# Tuning a nanobody against a bacterial transcriptional regulator

The target is a putative DNA-binding transcriptional regulator from Enterobacteriaceae.

Target sequence: MAYMSIFTIDSTMNVASLTSYQTIKPMLSRYLYRQNTHPGENEGLALFIIKRTNLSRTHVFRVLADLKTGGYITMKRGKLVSIDRPLPEAY

Starting nanobody binder, numbered sequentially along the chain: QVQLQESGGGLVQAGGSLRLSCAASGIDSDGYPPAWYRQTPGKQRERIAIIFSSGGTDYVDSVKGRFTISRDDAKNTMYLQMNSLIPEDTAVYYCNLRYTVDDEISDFWGRGTQVTVSS

Backbone model:
């Protein structure tokens, strides 16, 4: 709950956002590994993260949108295709 | 129609500081992570700073600790505070706003502002 009120703009006081990004960040590499070893799997990246964490749907989508728009990742039809530049150390 | 206008460039001695501004108009209220780029002649534009919707930031190593990106949403203005300038920072600086819809990317650029750092 606290991160939703801090979540919007105040990055210096947003402890929940920093913690949640550190949870999301390794999931990107884990997703790519799983897709390479289980190519029949049709799960989207956001759902993969949501199912394996207690993060809100809205927060996961916002982080992924910023990473996509910022040129850090390529996504097609909700699936992670590639990590295109080093992921930011903090969000 | 999105319009971006940079200002604050100029000539400064090494070790000096400048603050660049980017005023945006014609945007809706959707948050897109705005960014600063720079370009020297003969090279591709390099993204040097970006600010996320969370307020978090990312910088290239060559400017970390010296440059700070920020935004003022009430004024639709983004800033780049540049401290401890060195001659290698000489470039045209551009602000950028990027849209991504259904995996399609659209970029909006300002006209650029020249920064020249003398030794």
């Amino acid at each position: 709950m606290a991160y939703m009120s801090i979540f919007t703009i105040d990055s210096t006081m947003n402890v929940a956002s920093l913690t949640s990004y550190q949870t999301i960040k390794p999931m990107l590499s884990r997703y790519l590994y799983r897709q390479n070893t289980h190519p029949g799997e049709n799960e989207g990246l956001a759902l993969f993260i949501i199912k394996r964490t207690n993060l809100s749907r809205t927060h996961v989508f916002r982080v992924l949108a910023d990473l996509k728009t910022g040129g850090y990742i390529t996504m097609k039809r909700g699936k992670l295709v590639s990590i295109d530049r080093p992921l930011p150390e903090a969000y | 129609q999105v319009q971006l206008q940079e200002s604050g460039g100029g000539l400064v001695q090494a070790g000096g500081s400048l603050r660049l501004s980017c005023a945006a108009s014609g945007i809706d209220s959707d948050g897109y992570p705005p960014a600063w780029y720079r370009q020297t002649p003969g090279k591709q534009r390099e993204r040097i700073a970006i600010i996320f919707s969370s307020g978090g930031t990312d910088y290239v190593d060559s400017v970390k600790g010296r440059f700070t990106i920020s935004r003022d949403d009430a004024k639709n203005t983004m800033y780049l505070q540049m401290n401890s300038l060195i001659p290698e920072d000489t470039a045209v600086y551009y602000c950028n706003l990027r849209y991504t819809v259904d995996d399609e990317i659209s970029d909006f650029w300002g006209r650029g502002t020249q920064v020249t750092v003398s030794s």

All structures, and all judgments of whether a change strengthens, weakens or preserves binding, are computed rather than measured.

## CDR2 and CDR3

With F52L+D103E introduced, the binder's predicted affinity falls sharply. The mutant cannot be placed reliably on the target. In the starting design, binder F52 lies against target D66, Y72, P88 and Y91, while binder D103 forms a salt bridge with target K68. Leucine gives up the flat ring and glutamate extends the acid's reach, but their effects cannot be separated here.

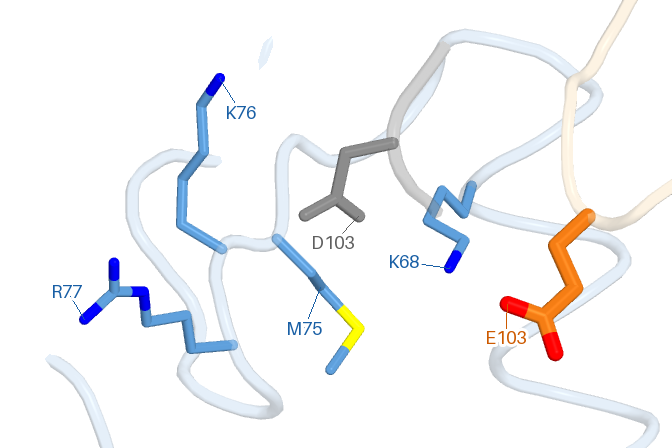
D103E near target K68, M75, K76 and R77, with the mutant overlaid on the earlier pose (old side chain gray, new one orange, target residues blue). Each close-up shows one of several predicted models, with close polar atoms joined by dashes; the description keeps to bonds found in a majority of the models.

Put simply, T100V is predicted to make the binder stick much less tightly. No dependable pose emerges. Valine resembles threonine in shape but lacks the hydroxyl that hydrogen-bonds to target T69, a bond that may matter in this setting.

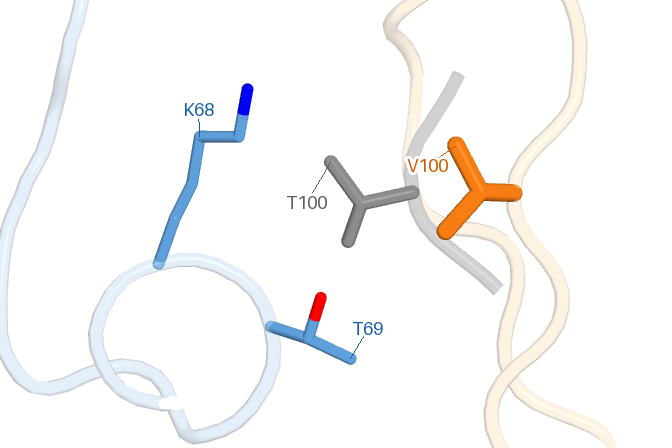
T100V beside target K68 and T69, overlaid on the earlier pose.

## The CDR2 serines

S53T is likely a wash. Threonine preserves the serine's hydrogen bonds to target D66 and Y91 and adds packing against D66, while binder I50 loses its packing against target Y72. The retained hydroxyl probably explains the tolerance. The starting design remains the current lead.

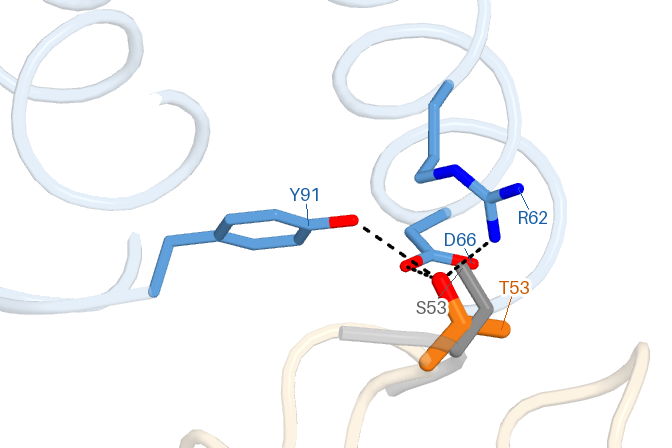
S53T with target R62, D66 and Y91.

For S54H+T100V, predicted binding deteriorates greatly relative to the current lead. Binder S54 normally rests against target Y91 and hydrogen-bonds to its backbone, but this mutant's placement is uncertain. Since T100V alone does similar damage, we learn little about the histidine.

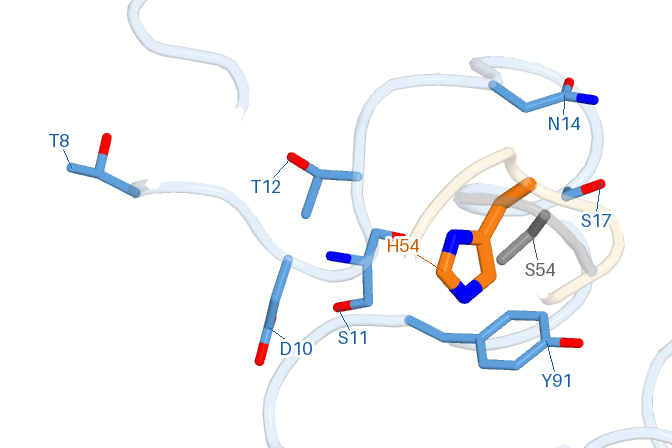
S54H with target residues including N14, S17 and Y91.

The next change is D28S+S54H, and the modelled hold on the target is looser. Binder position 28 makes no lasting contact with either side chain. H54 still touches target Y91 but lacks the bond to its backbone, and binder S53 also loses its bond to Y91. These losses may account for the decline.

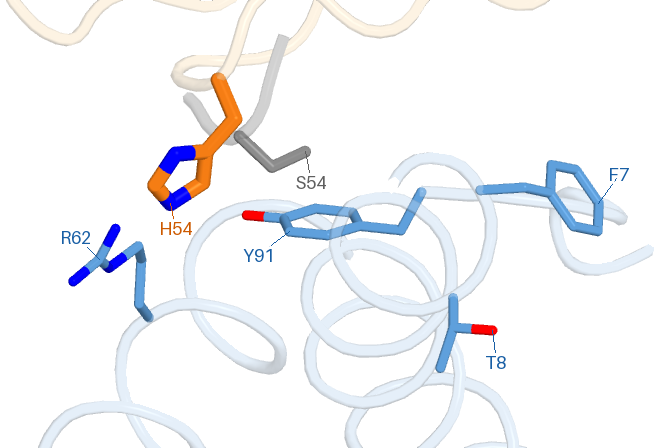
S54H with target F7, T8, R62 and Y91.

The computed binding verdict on S54I is much worse. No trustworthy pose is found. Isoleucine is branched and nonpolar, so it may fit poorly where serine offers a hydrogen bond to the backbone of target Y91.

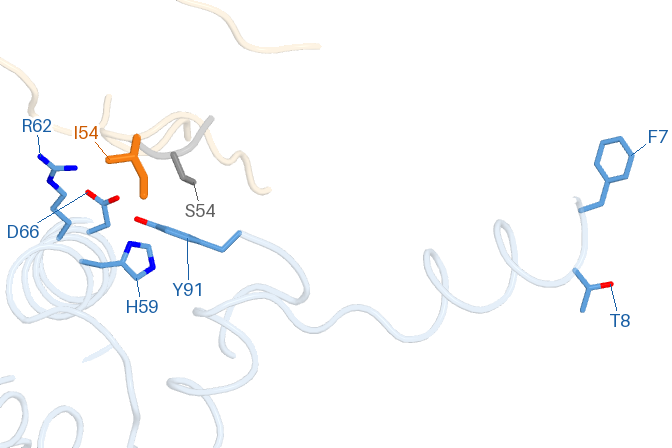
S54I with target residues including R62, D66 and Y91.

## The loops around target residues 65 to 72

With Y99K+T100V introduced, predicted affinity rises, and this mutant becomes the current lead. Binder V100 trades the hydrogen bond to target T69 for packing against K68 and T69, while binder I50 eases away from target Y72. Because T100V alone fares badly, the difference lies with Y99K. Neither tyrosine nor lysine there contacts the target consistently, so the effect may be indirect, perhaps through the shape of CDR3.

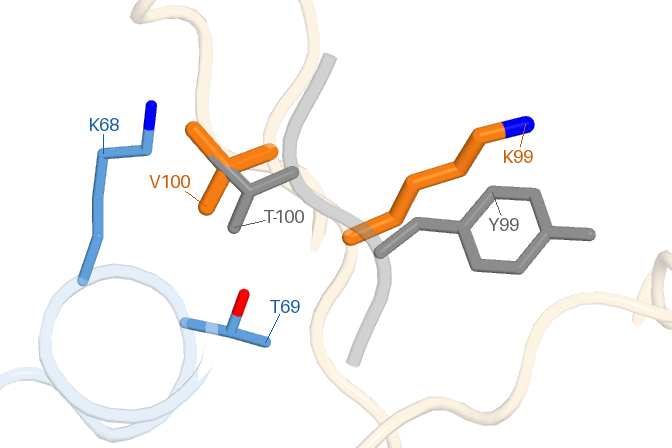
Y99K+T100V with target K68 and T69.

Put simply, I50Y+F52L is expected to make the binder stick far less tightly. The model finds no convincing placement. Binder I50 only grazes target G70 and Y72 in the current lead. Tyrosine may crowd that spot, while leucine removes the neighbouring ring, and either could be responsible.

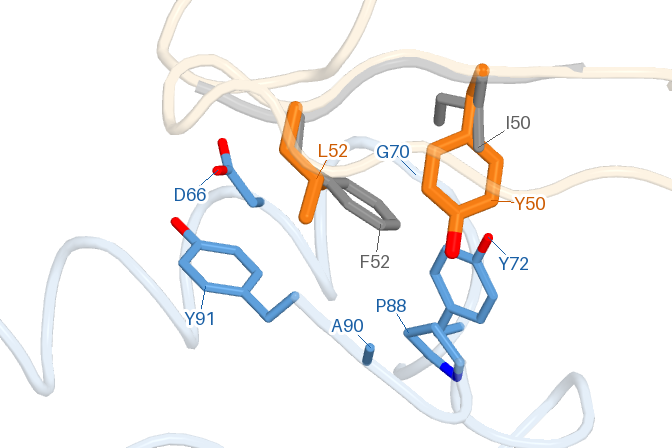
I50Y+F52L near target D66, G70, Y72 and Y91, overlaid on the earlier pose.

R98F is likely a major setback. Binder R98 leans on target T69, whereas phenylalanine meets target A65 in a different pose. A rigid ring seems a poor substitute for a long, flexible, charged side chain here.

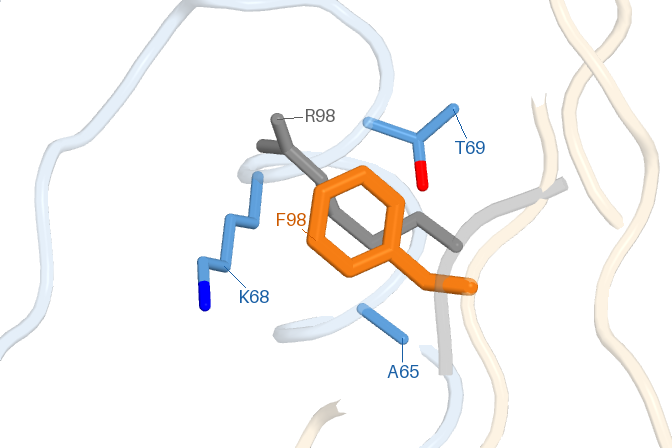
R98F with target A65, K68 and T69, the old binder overlaid on the new pose.

For D58N+R98K, predicted binding deteriorates relative to the current lead. The binder adopts another pose, with K98 touching target A65, K68 and T69 and hydrogen-bonding to T69. Binder D58 had bonded to target Y72 and rested against P88, but N58 merely brushes Y72. The new contacts apparently do not compensate, though neither change can be blamed alone.

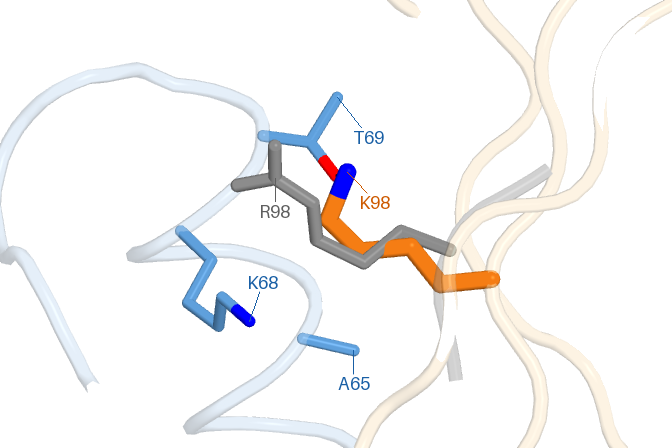
R98K with target A65, K68 and T69, the old binder overlaid on the new pose.

The next change is S54H+V100T, and the modelled hold is much looser. Binder T100 regains its bond to target T69, and H54 bonds to the backbone of target Y91, which serine only rests against in the current lead. Binder S53 loses its bond to Y91. These exchanges do not readily explain so large a drop.

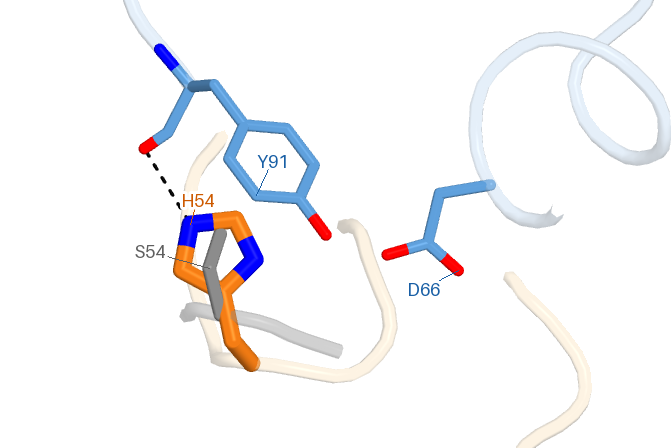
S54H with target D66 and Y91.

The computed binding verdict on S53V+R98H is much worse. In a shifted pose, binder H98 touches target A65 and K68 and bonds to T69, and binder Y37 also bonds to the T69 backbone. However, binder V53 loses the serine's bonds to target D66 and Y91 and meets S17 instead. Binder P33 also leaves target T69. Given the tolerance for threonine at 53, the missing hydroxyl is a plausible contributor.

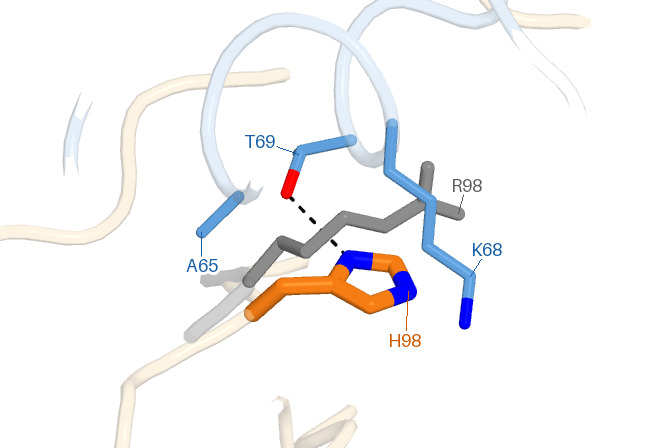
R98H with target A65, K68 and T69, the old binder overlaid on the new pose.

## CDR2 and the flanking loops

With F52R+T57G introduced, predicted affinity falls steeply. The mutant has no well-defined pose. Arginine puts a charge where the binder's ring meets target D66, Y72, P88 and Y91. Binder T57 only skims target A90, but glycine could make the loop more flexible, so both changes are suspects.

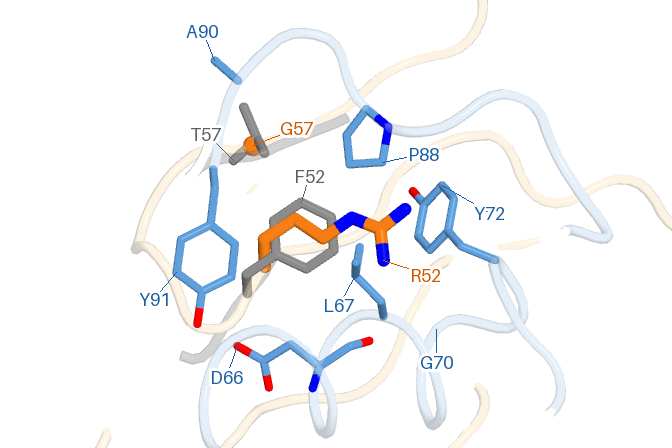
F52R+T57G near target D66, Y72, A90 and Y91, overlaid on the earlier pose.

Put simply, F52D+D103Q is predicted to make the binder stick much less tightly. Its position on the target is unresolved. Aspartate would replace the ring with a negative charge beside target D66, which could repel it. Glutamine neutralizes binder D103, which in the current lead touches target K76 and bonds to the R77 backbone.

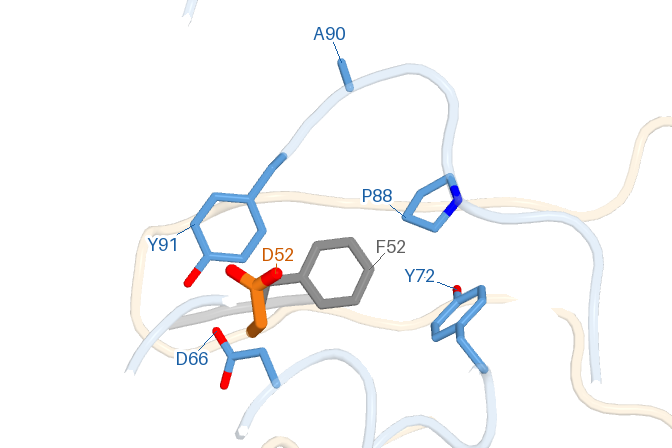
F52D near target D66, Y72, P88 and Y91, overlaid on the earlier pose.

P34M is likely an improvement, and it joins the current lead. Neither residue at this CDR1 position makes sustained target contact, but the pose shifts. Binder Y32 now meets target R62, binder P33 meets target A65, and framework R47 bonds to the target's T69 backbone. Binder R47 and F52 both let go of target Y72. Replacing the rigid proline may allow CDR1 to settle against the target helix.

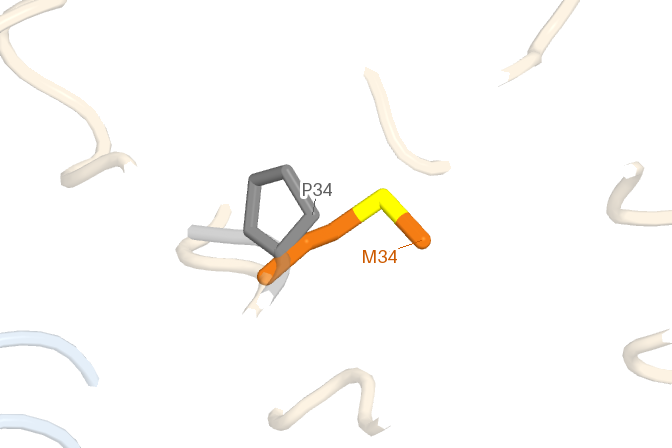
P34M, with the old binder overlaid on the new pose and no target residue near enough to draw.

For F52L, predicted binding deteriorates greatly relative to the current lead. Binder F52 now lies against target D66, G70 and Y91, and with leucine no reliable pose remains. This mutant isolates the change, suggesting that the site needs the broad aromatic face and that hydrophobicity alone is insufficient.

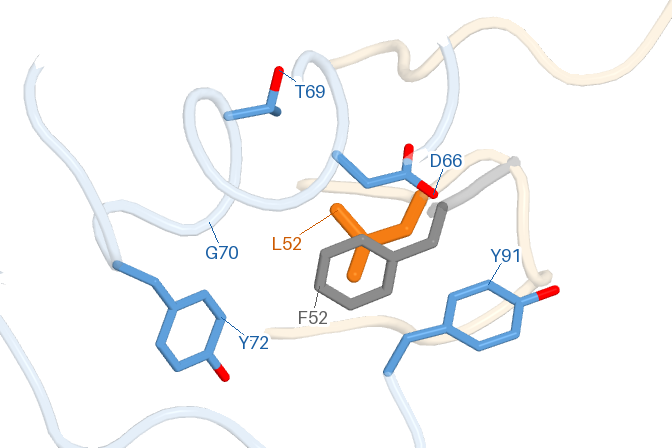
F52L with target D66, T69, G70, Y72 and Y91.

The next change is S54H+D107S, and the modelled hold is tighter, so both are kept. Binder H54 retains the serine's packing and backbone bond with target Y91 and also reaches target S17, while binder F52 loses contact with target G70. Binder position 107 has no stable contact before or after. Earlier histidine mutants fare worse, so the pose that follows P34M may suit it better, or D107S may supply the gain.

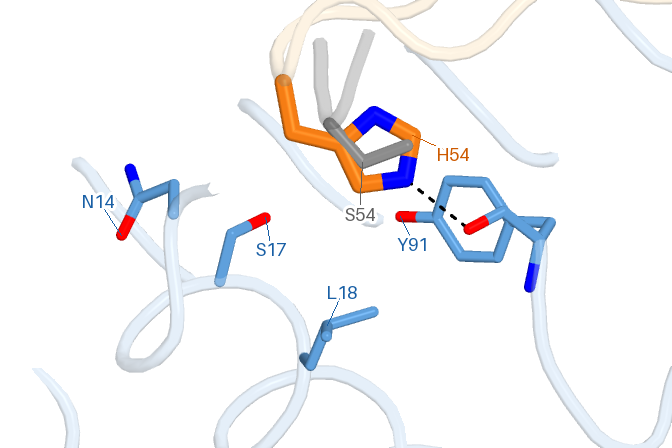
S54H with target N14, S17, L18 and Y91.

## What the target wants

The best design carries P34M+S54H+Y99K+T100V+D107S. It is predicted to bind far better than the start, with a confidently modelled interface.

Final sequence: QVQLQESGGGLVQAGGSLRLSCAASGIDSDGYPMAWYRQTPGKQRERIAIIFSHGGTDYVDSVKGRFTISRDDAKNTMYLQMNSLIPEDTAVYYCNLRKVVDDEISSFWGRGTQVTVSS

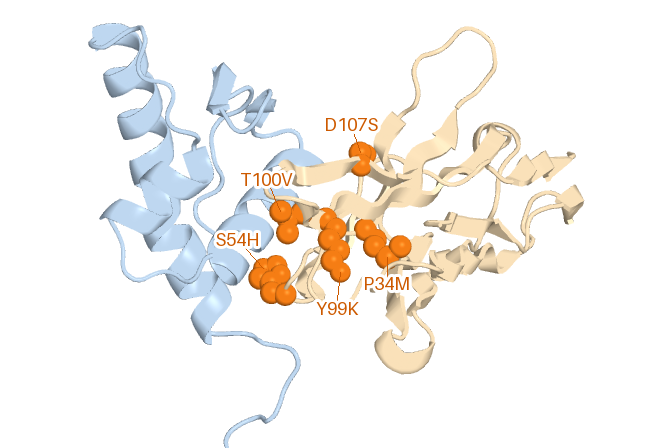
The final complex, with the target pale blue, the binder pale orange and side chains that differ from the start as orange spheres.

The predictions favor a binder that covers the target helix around F61 to T69 and also reaches Y91. Binder F52, against target D66 and Y91, should stay aromatic, as every mutant with leucine, arginine or aspartate there fares far worse. Position 53 appears to need a small hydroxyl side chain, serine or threonine, bonding to target D66. Position 54 suits a polar residue able to bond to the target's Y91 backbone. Isoleucine is disfavored, and histidine is favored only alongside P34M and D107S.

Arginine remains the preferred residue at binder position 98, against target K68 and T69, since mutants with phenylalanine, lysine or histidine all move the pose and lose predicted affinity. In the final model, binder V100 and I105 provide nonpolar contact with target F61, and binder D103 pairs with target R57. Binder residues 31 to 33 lie along the helix, and framework R47 bonds to the backbone of target T69 and G70.

Residues without direct contacts matter too. The predictions favor methionine over proline at binder position 34, and they support V100 only together with K99, so avoid transferring that valine on its own.